# Substitutions in a nanobody against a Myxococcota carrier domain-containing protein

Target, a carrier domain-containing protein from Myxococcota (possibly just one domain of it): MDATSVNQALKGFITEKLLHGDGADLTDHTPLLEWEIVDSLAMVSLLTFVQKTFGVTIPDAEVSPRNFQSIEALQNLIVNVAQDRPEAADGDTNKGA

Starting binder, a 124-residue nanobody: QVQLVESGGSLVQPGGSLRLSCAASGRTFSSYDHGWFRQAPGKEREFVAAIYGKSGTVNYADSAKGRFTLSRDNTKNTVYLQMNSLKPDDTAVYYCAAFALDYVGGELTFSMYWGQGTQVTVSS

Co-folded model of the target and the binder:
């Protein structure tokens, strides 16, 4: 999974769905949480988009200011979680997978 | 834990109206934000409308603005979506959601619960 493609997809989503087309000033470092671009409602849509677009379910433990503060942080989280996603079919209690 | 039960989905003619209800169970109804999302066959689930629990502010998707009205009754732990001027493009399964993004003990926490969905079909 390429970080550049993740970055472009996140920018597109945030611009169109969260900023309603007003993303001219959006950068990799725009403070998504501090400026409330990603609030509770936006988080629902963002996580749904990430799962659908990249096949990545972000663990609850990774929902943190460090990971969600900017597009750059979020892209790196997505790439890292995708690298740790070996086979999605195993249950939480299955040790032998 | 929050349980959500949608009702009110049905078949209606174009131009018709329909009211969806979402009954929420749990002690903290007003501390959650609530919303409606929809998913048509072969399409992504999309936002329709949401109400923020603390402020009572309502946000609408462009496709819903002017036609749909979200309201809530905190005494019944229920949110409503009044849908007017329905179009064939509004055909979808409508899902109620409850969600919160809060700091708990200095950690950012996101909670999200979905109902099972109610089918709305707009067809002549």
């Amino acid at each position: 999974m390429d970080a550049t493609s993740v970055n472009q997809a996140l920018k597109g989503f945030i611009t169109e769905k969260l900023l309603h087309g007003d993303g001219a000033d959006l950068t990799d470092h725009t403070p998504l949480l501090e400026w409330e671009i990603v609030d509770s409602l936006a988080m629902v849509s963002l996580l749904t988009f990430v799962q659908k677009t990249f096949g990545v379910t972000i663990p609850d433990a990774e929902v943190s200011p460090r990971n969600f503060q900017s597009i750059e942080a979020l892209q790196n989280l997505i790439v890292n979680v995708a690298q740790d996603r070996p086979e999605a079919a195993d249950g939480d209690t299955n040790k032998g997978a | 834990q929050v349980q959500l039960v949608e009702s009110g989905g049905s078949l209606v003619q174009p131009g018709g109206s329909l009211r969806l209800s979402c009954a929420a169970s749990g002690r903290t109804f007003s501390s959650y934000d609530h919303g409606w999302f929809r998913q048509a066959p072969g399409k992504e689930r999309e936002f329709v409308a949401a109400i923020y629990g603390k402020s009572g502010t309502v946000n609408y998707a462009d496709s819903a603005k002017g036609r749909f009205t979200l309201s809530r009754d905190n005494t019944k732990n229920t949110v409503y979506l009044q849908m007017n001027s329905l179009k064939p493009d509004d055909t979808a399964v409508y899902y109620c959601a409850a969600f919160a993004l809060d700091y708990v003990g200095g950690e950012l926490t996101f909670s999200m619960y979905w109902g099972q969905g109610t089918q709305v079909t707009v067809s002549s």

The site centred on the target's Asp39 and the helix carrying Ser40, Leu41, Met43 and Val44, with Leu33, Ser64 and Pro65 nearby. The nanobody initially covered it with CDR3, helped by CDR1, CDR2 and several framework residues. Numbering is sequential along each chain and follows no antibody scheme.

All structures were computed, and every effect came from comparing predicted interfaces, with nothing measured. Each candidate was built on the working design, the best one up to that point, and compared with it.

## p.Tyr52Arg, p.Phe99Trp, p.Tyr103Lys and p.Met112Trp

These substitutions gave a predicted affinity gain, and the candidate became the working design. In CDR2, Arg52 turned tyrosine's hydrogen bond with target Asp39 into a salt bridge, pairing opposite charges. In CDR3, Trp99, whose ring NH can donate a hydrogen bond that phenylalanine cannot, bonded to the backbone of target Ser40. Trp112 extended methionine's contact with target Val44 to Leu47 and Val63, whereas Lys103 gave up tyrosine's contact with target Pro65.

The pose also shifted, letting framework Arg45 pair with target Asp60, so no single substitution could take the credit.

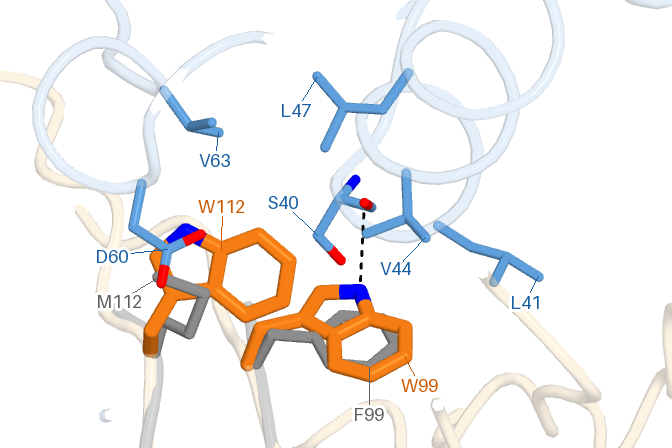
p.Phe99Trp and p.Met112Trp near target Ser40, Val44, Leu47 and Val63, with the old binder laid onto the new pose, old side chains gray, new ones orange and target residues blue. Each close-up shows one of several predicted models, with close polar atoms joined by dashes; the description keeps to bonds found in a majority of the models.

## p.Thr109Glu and p.Trp112Leu

This candidate was predicted to bind more loosely than the working design. Leu112 only grazed target Val44 and Leu47, where tryptophan had packed firmly, and the binder's Arg45 lost its salt bridge. Leucine was probably too small for that hydrophobic surface, although the new charge at binder position 109, which still only brushed target Pro65, may have contributed.

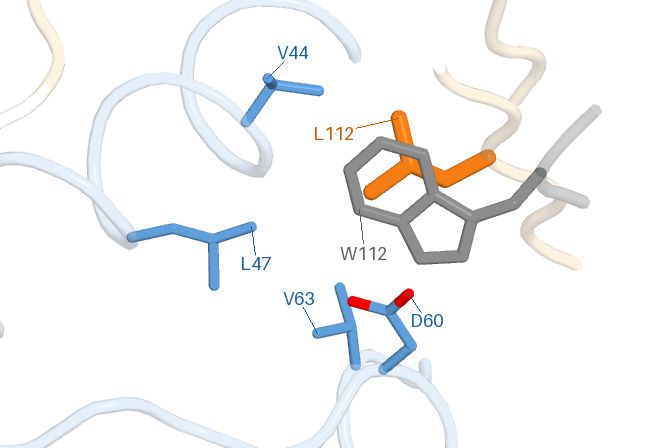
p.Trp112Leu beside target Val44, Leu47 and Val63.

## p.Thr57Val, p.Leu108Val and p.Phe110Trp

Predicted affinity for the target worsened sharply. Beforehand, the binder's Thr57 had skimmed target Leu41, Leu108 had rested on target Leu33 and Pro65, and Phe110 had covered target Met43, Val63 and Pro65. The candidate could not be placed reliably, so there were no new contacts to explain the loss.

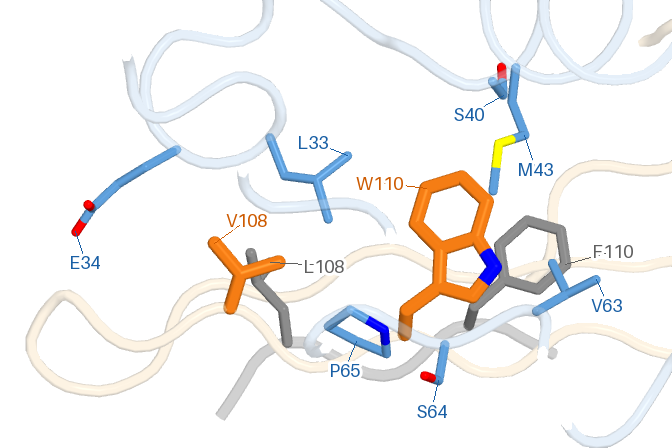
p.Phe110Trp and p.Leu108Val with target Leu33, Met43, Val63 and Pro65.

## p.Asn59Leu and p.Leu108Phe

Carrying this pair, the binder was predicted to bind better, and it became the working design. In CDR2, Leu59 settled against target Leu41, which the polar asparagine had hardly reached. Phe108 kept leucine's contacts with target Leu33 and Pro65 and added Glu34. Both changes plausibly buried more nonpolar surface, though their shares could not be separated.

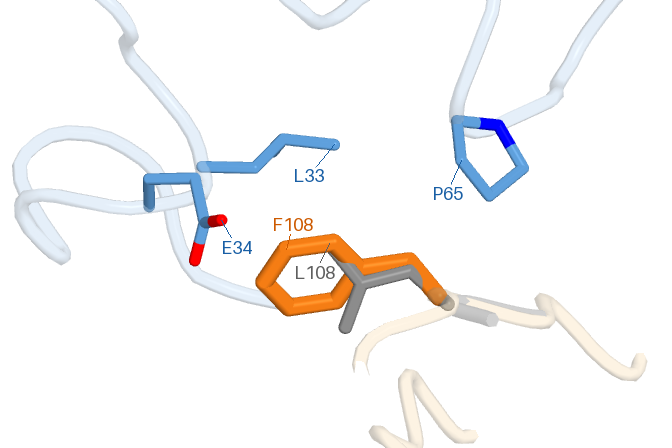
p.Leu108Phe beside target Leu33, Glu34 and Pro65.

## p.Thr57Ser and p.Thr109Lys

The result was a predicted loss of affinity. Binder position 57 had no stable contact before or after, and Lys109 stayed at the fringe of target Pro65. Elsewhere, the binder's Leu101 lost target Met43 while Phe110 and Trp112 gained contacts. These mixed changes offered no clear explanation.

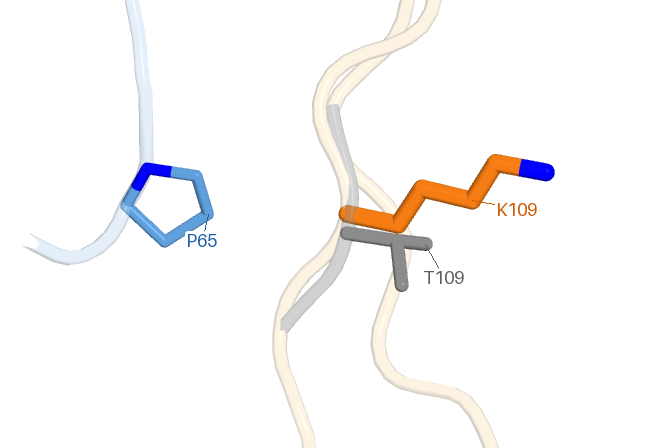
p.Thr109Lys near target Pro65.

## p.Arg52Tyr, p.Leu101Ile and p.Phe108Leu

The model made this binder much looser than the working design. Tyr52 reduced the salt bridge with target Asp39 to a hydrogen bond, and Leu108 no longer reached target Glu34. Ile101 kept leucine's contacts with target Asp39, Ser40 and Met43, which made the two reversions the likelier causes.

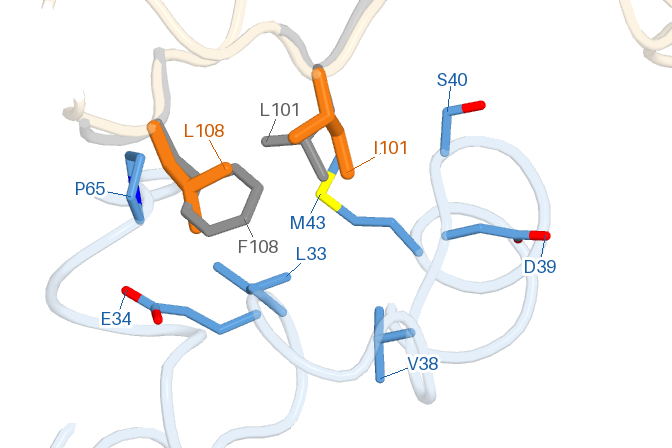
p.Leu101Ile and p.Phe108Leu with target Leu33, Glu34, Asp39, Ser40, Met43 and Pro65.

## p.His34Arg, p.Lys103Arg, p.Thr109Glu and p.Trp112Leu

Computed affinity fell steeply. In the working design, Lys103 had by now formed a salt bridge with target Glu34, and arginine preserved it. The binder's Arg34 made no lasting contact, and Glu109 remained peripheral. Leu112 again loosened the packing on target Val44, and the binder's Arg45 lost its bonds to target Gln51 and Asp60. This supported a need for bulk at 112, but Leu112 was never tested without Glu109.

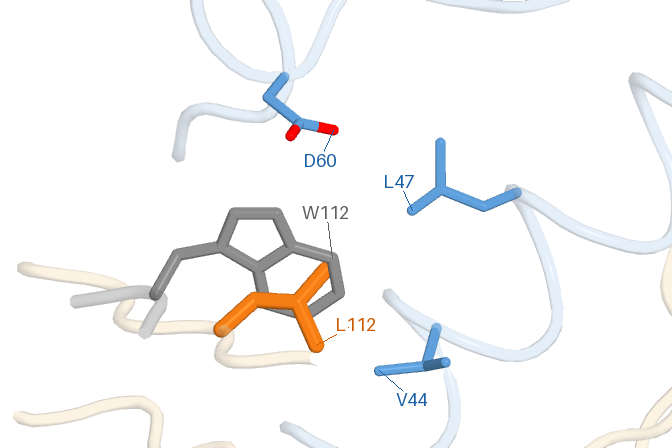
p.Trp112Leu near target Val44, Leu47 and Asp60.

## p.Leu59Asn and p.Trp99Phe

With these two reversions, the binder was expected to bind far worse. Asn59 still lay against target Leu41, though a polar amide is a poorer partner for leucine. Phe99 packed on target Ser40, Leu41 and Val44 but could not keep tryptophan's hydrogen bond to the Ser40 backbone. Either change could have been costly.

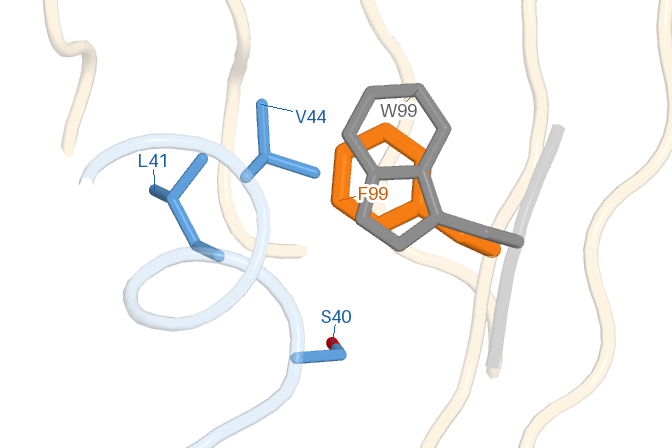
p.Trp99Phe beside target Ser40, Leu41 and Val44.

## p.Leu101Tyr, p.Lys103Met, p.Phe108Trp and p.Thr109Ser

This set gave a large predicted affinity loss. Tyr101 gained a hydrogen bond to the backbone of target Val38 but left Met43. Uncharged Met103 lost the salt bridge with target Glu34, and Trp108 held only Pro65 of phenylalanine's target partners. Ser109 changed little. The new hydrogen bond apparently could not make up for the lost packing and charge pairing.

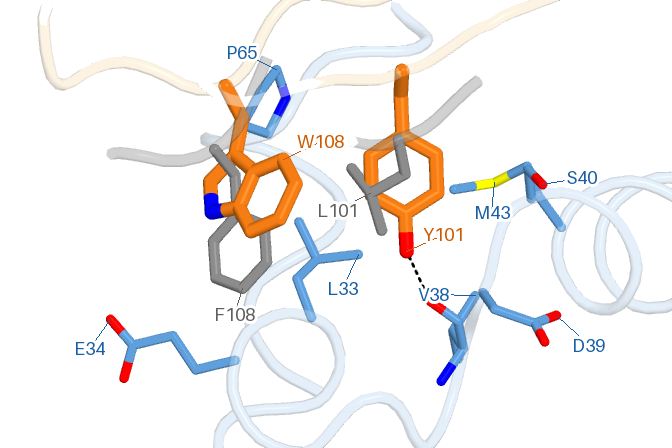
p.Leu101Tyr and p.Phe108Trp with target Leu33, Glu34, Val38, Met43 and Pro65.

## p.Ala100Leu and p.Phe110Trp

The candidate was predicted to be on par with the working design, which stayed in place. Leu100 lost alanine's faint contact with target Ser40. Trp110 retained target Met43, Val63 and Pro65 and also reached Ser40. The larger ring therefore seemed tolerable, suggesting that it had not caused the earlier unreliable pose on its own.

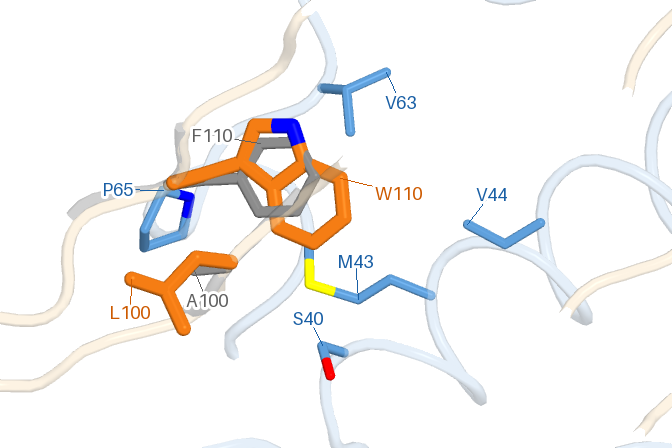
p.Phe110Trp and p.Ala100Leu with target Ser40, Met43, Val63 and Pro65.

## p.Asp33Thr, p.Val58Thr and p.Leu101Ile

Predicted affinity improved, and all three substitutions were carried forward. In CDR1, Thr33 kept aspartate's hydrogen bond to target Ser40 but dropped the one to the Leu41 backbone. Removing a negative charge near target Asp39 may have helped. Position 58 of the binder stayed off the interface, and Ile101 kept leucine's partners. Elsewhere, the binder's Thr57 met target Leu41, and Phe110 spread onto target Leu33 and Ser64. The source of the gain remained uncertain.

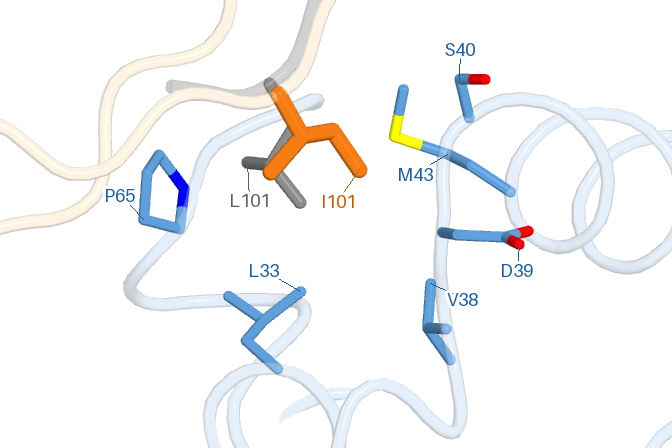
p.Leu101Ile beside target Asp39, Ser40 and Met43.

## p.Ala50Glu and p.Ile101Ser

Carrying these substitutions, the binder was modelled as binding much worse, and in a different pose. Ala50 had sat at the edge of target Leu41, whereas Glu50 paired with target Arg66. Ser101 abandoned target Asp39, Ser40 and Met43 and merely brushed Asp60. A charge beside hydrophobic Leu41 and a small polar residue at 101 could each have undermined the previous pose.

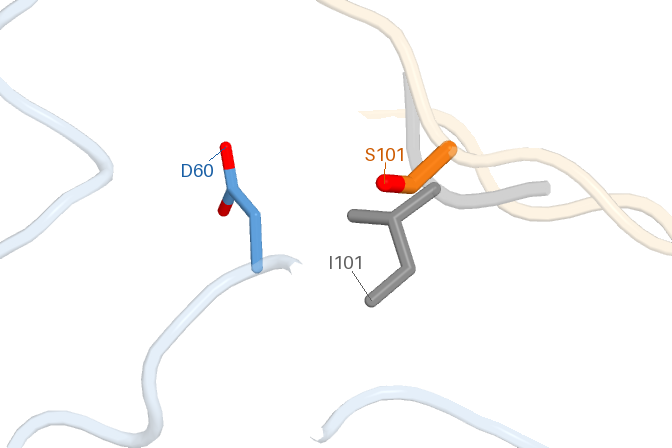
p.Ile101Ser near target Asp60, with the old binder laid onto the new pose.

## p.Trp99Phe, p.Phe108Val and p.Phe110Gln

A large drop in affinity was predicted. Phe99 again lacked the backbone bond to target Ser40. Val108 kept the same partners with a smaller side chain, but the binder's Lys103 lost its salt bridge. Gln110 bonded to the backbone of target Ser64 while giving up Leu33, Met43, Val63 and Phe68, probably a poor trade in such a hydrophobic patch.

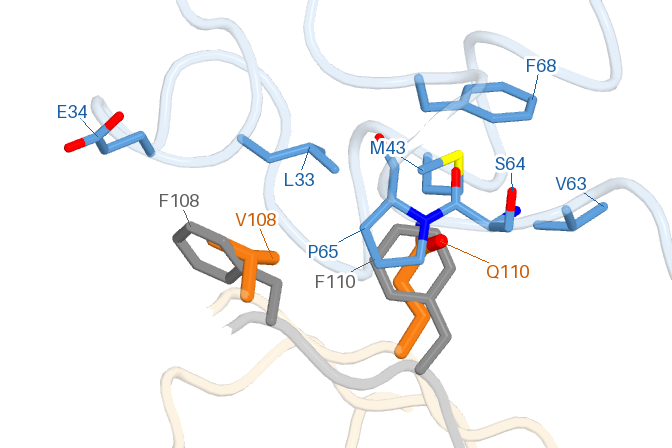
p.Phe110Gln and p.Phe108Val with target Leu33, Met43, Val63, Ser64, Pro65 and Phe68.

## p.Arg52Gly, p.Ile101Phe and p.Phe110Tyr

This binder was predicted to be far looser than the working design. Gly52 removed both the salt bridge with target Asp39 and a hydrogen bond to Ser40, and the binder's Thr33 also let go of that serine. Phe101 kept isoleucine's partners and added a backbone hydrogen bond to target Ser40, while Tyr110 lost only target Phe68. Losing arginine looked like the main cost.

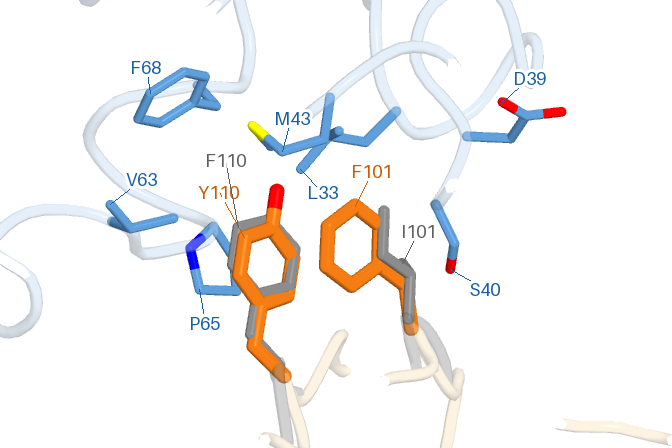
p.Phe110Tyr and p.Ile101Phe with target Asp39, Ser40, Met43, Pro65 and Phe68.

## p.Ala50Val, p.Arg52Tyr, p.Trp99Val and p.Phe110Pro

Expected affinity worsened greatly, and no trustworthy pose emerged. Besides enlarging binder position 50 next to target Leu41, the candidate removed the arginine that paired with target Asp39 and two aromatic rings that had covered much of the site. Proline may also have distorted CDR3, but the causes could not be separated.

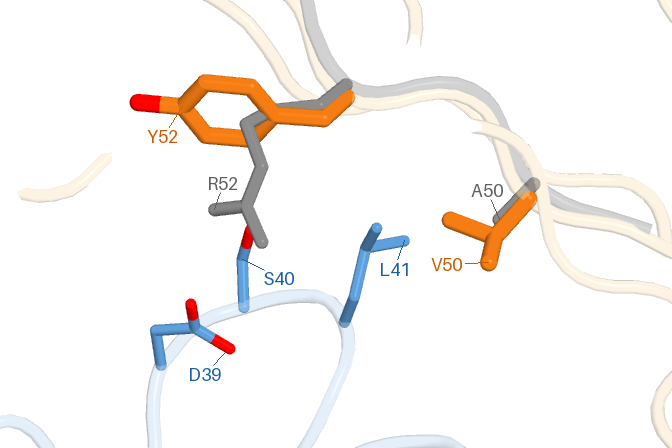
p.Arg52Tyr and p.Ala50Val near target Asp39, Ser40 and Leu41, with the candidate laid onto the earlier design's pose.

## p.Arg52Tyr, p.Thr57Met, p.Leu59Tyr and p.Phe110Leu

With these substitutions, the binder was predicted to bind far worse. Met57 and Tyr59 both stayed on target Leu41, but Tyr52 lost arginine's bonds to target Asp39 and Ser40. Leu110 held target Met43, Val63 and Pro65 without reaching Leu33, Ser64 or Phe68. The changes at 52 and 110 were thus the likelier causes.

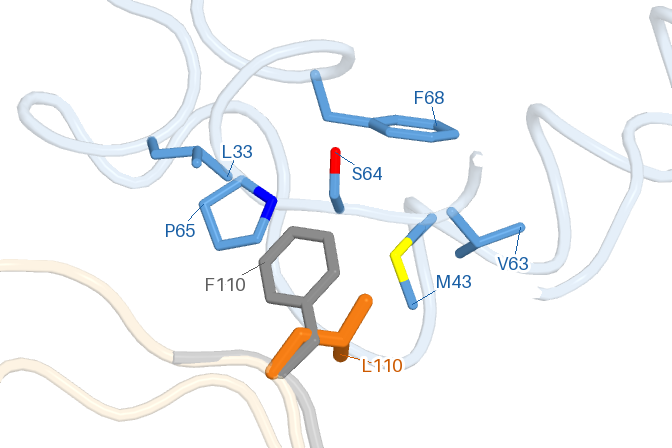
p.Phe110Leu with target Leu33, Met43, Val63, Pro65 and Phe68.

## The final design and what the target wants

The best design overall had a confidently modelled interface and was predicted to bind far better than the start. It carried p.Asp33Thr, p.Tyr52Arg, p.Val58Thr, p.Asn59Leu, p.Phe99Trp, p.Leu101Ile, p.Tyr103Lys, p.Leu108Phe and p.Met112Trp.

Final sequence: QVQLVESGGSLVQPGGSLRLSCAASGRTFSSYTHGWFRQAPGKEREFVAAIRGKSGTTLYADSAKGRFTLSRDNTKNTVYLQMNSLKPDDTAVYYCAAWAIDKVGGEFTFSWYWGQGTQVTVSS

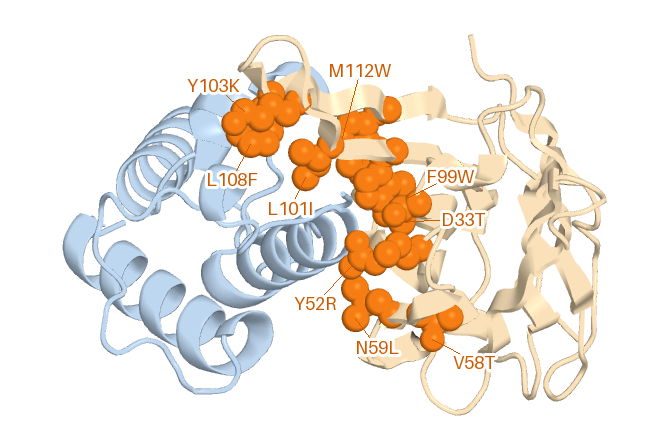
The final complex, with the target pale blue, the binder pale orange and side chains that differ from the start shown as orange spheres.

Because substitutions always came in groups, preferences at single positions remain inferences. The predictions favored positive charges facing the target's acids: binder Arg52 at Asp39, Lys103 at Glu34 and framework Arg45 at Asp60. Around target Ser40, they favored hydrogen bonds from binder Trp99 and Thr33, with isoleucine or leucine at 101 reaching across to target Met43.

Elsewhere they favored hydrophobic cover: binder Leu59 on target Leu41, Phe108 on target Leu33 and Pro65, phenylalanine or possibly tryptophan at 110 over target Met43, Val63 and Pro65, and a bulky Trp112 against the central helix. They argued against removing Arg52 or Trp99, shrinking the CDR3 aromatics, placing small polar residues at 101 or glutamine at 110, and adding charge at binder positions 50 or 109.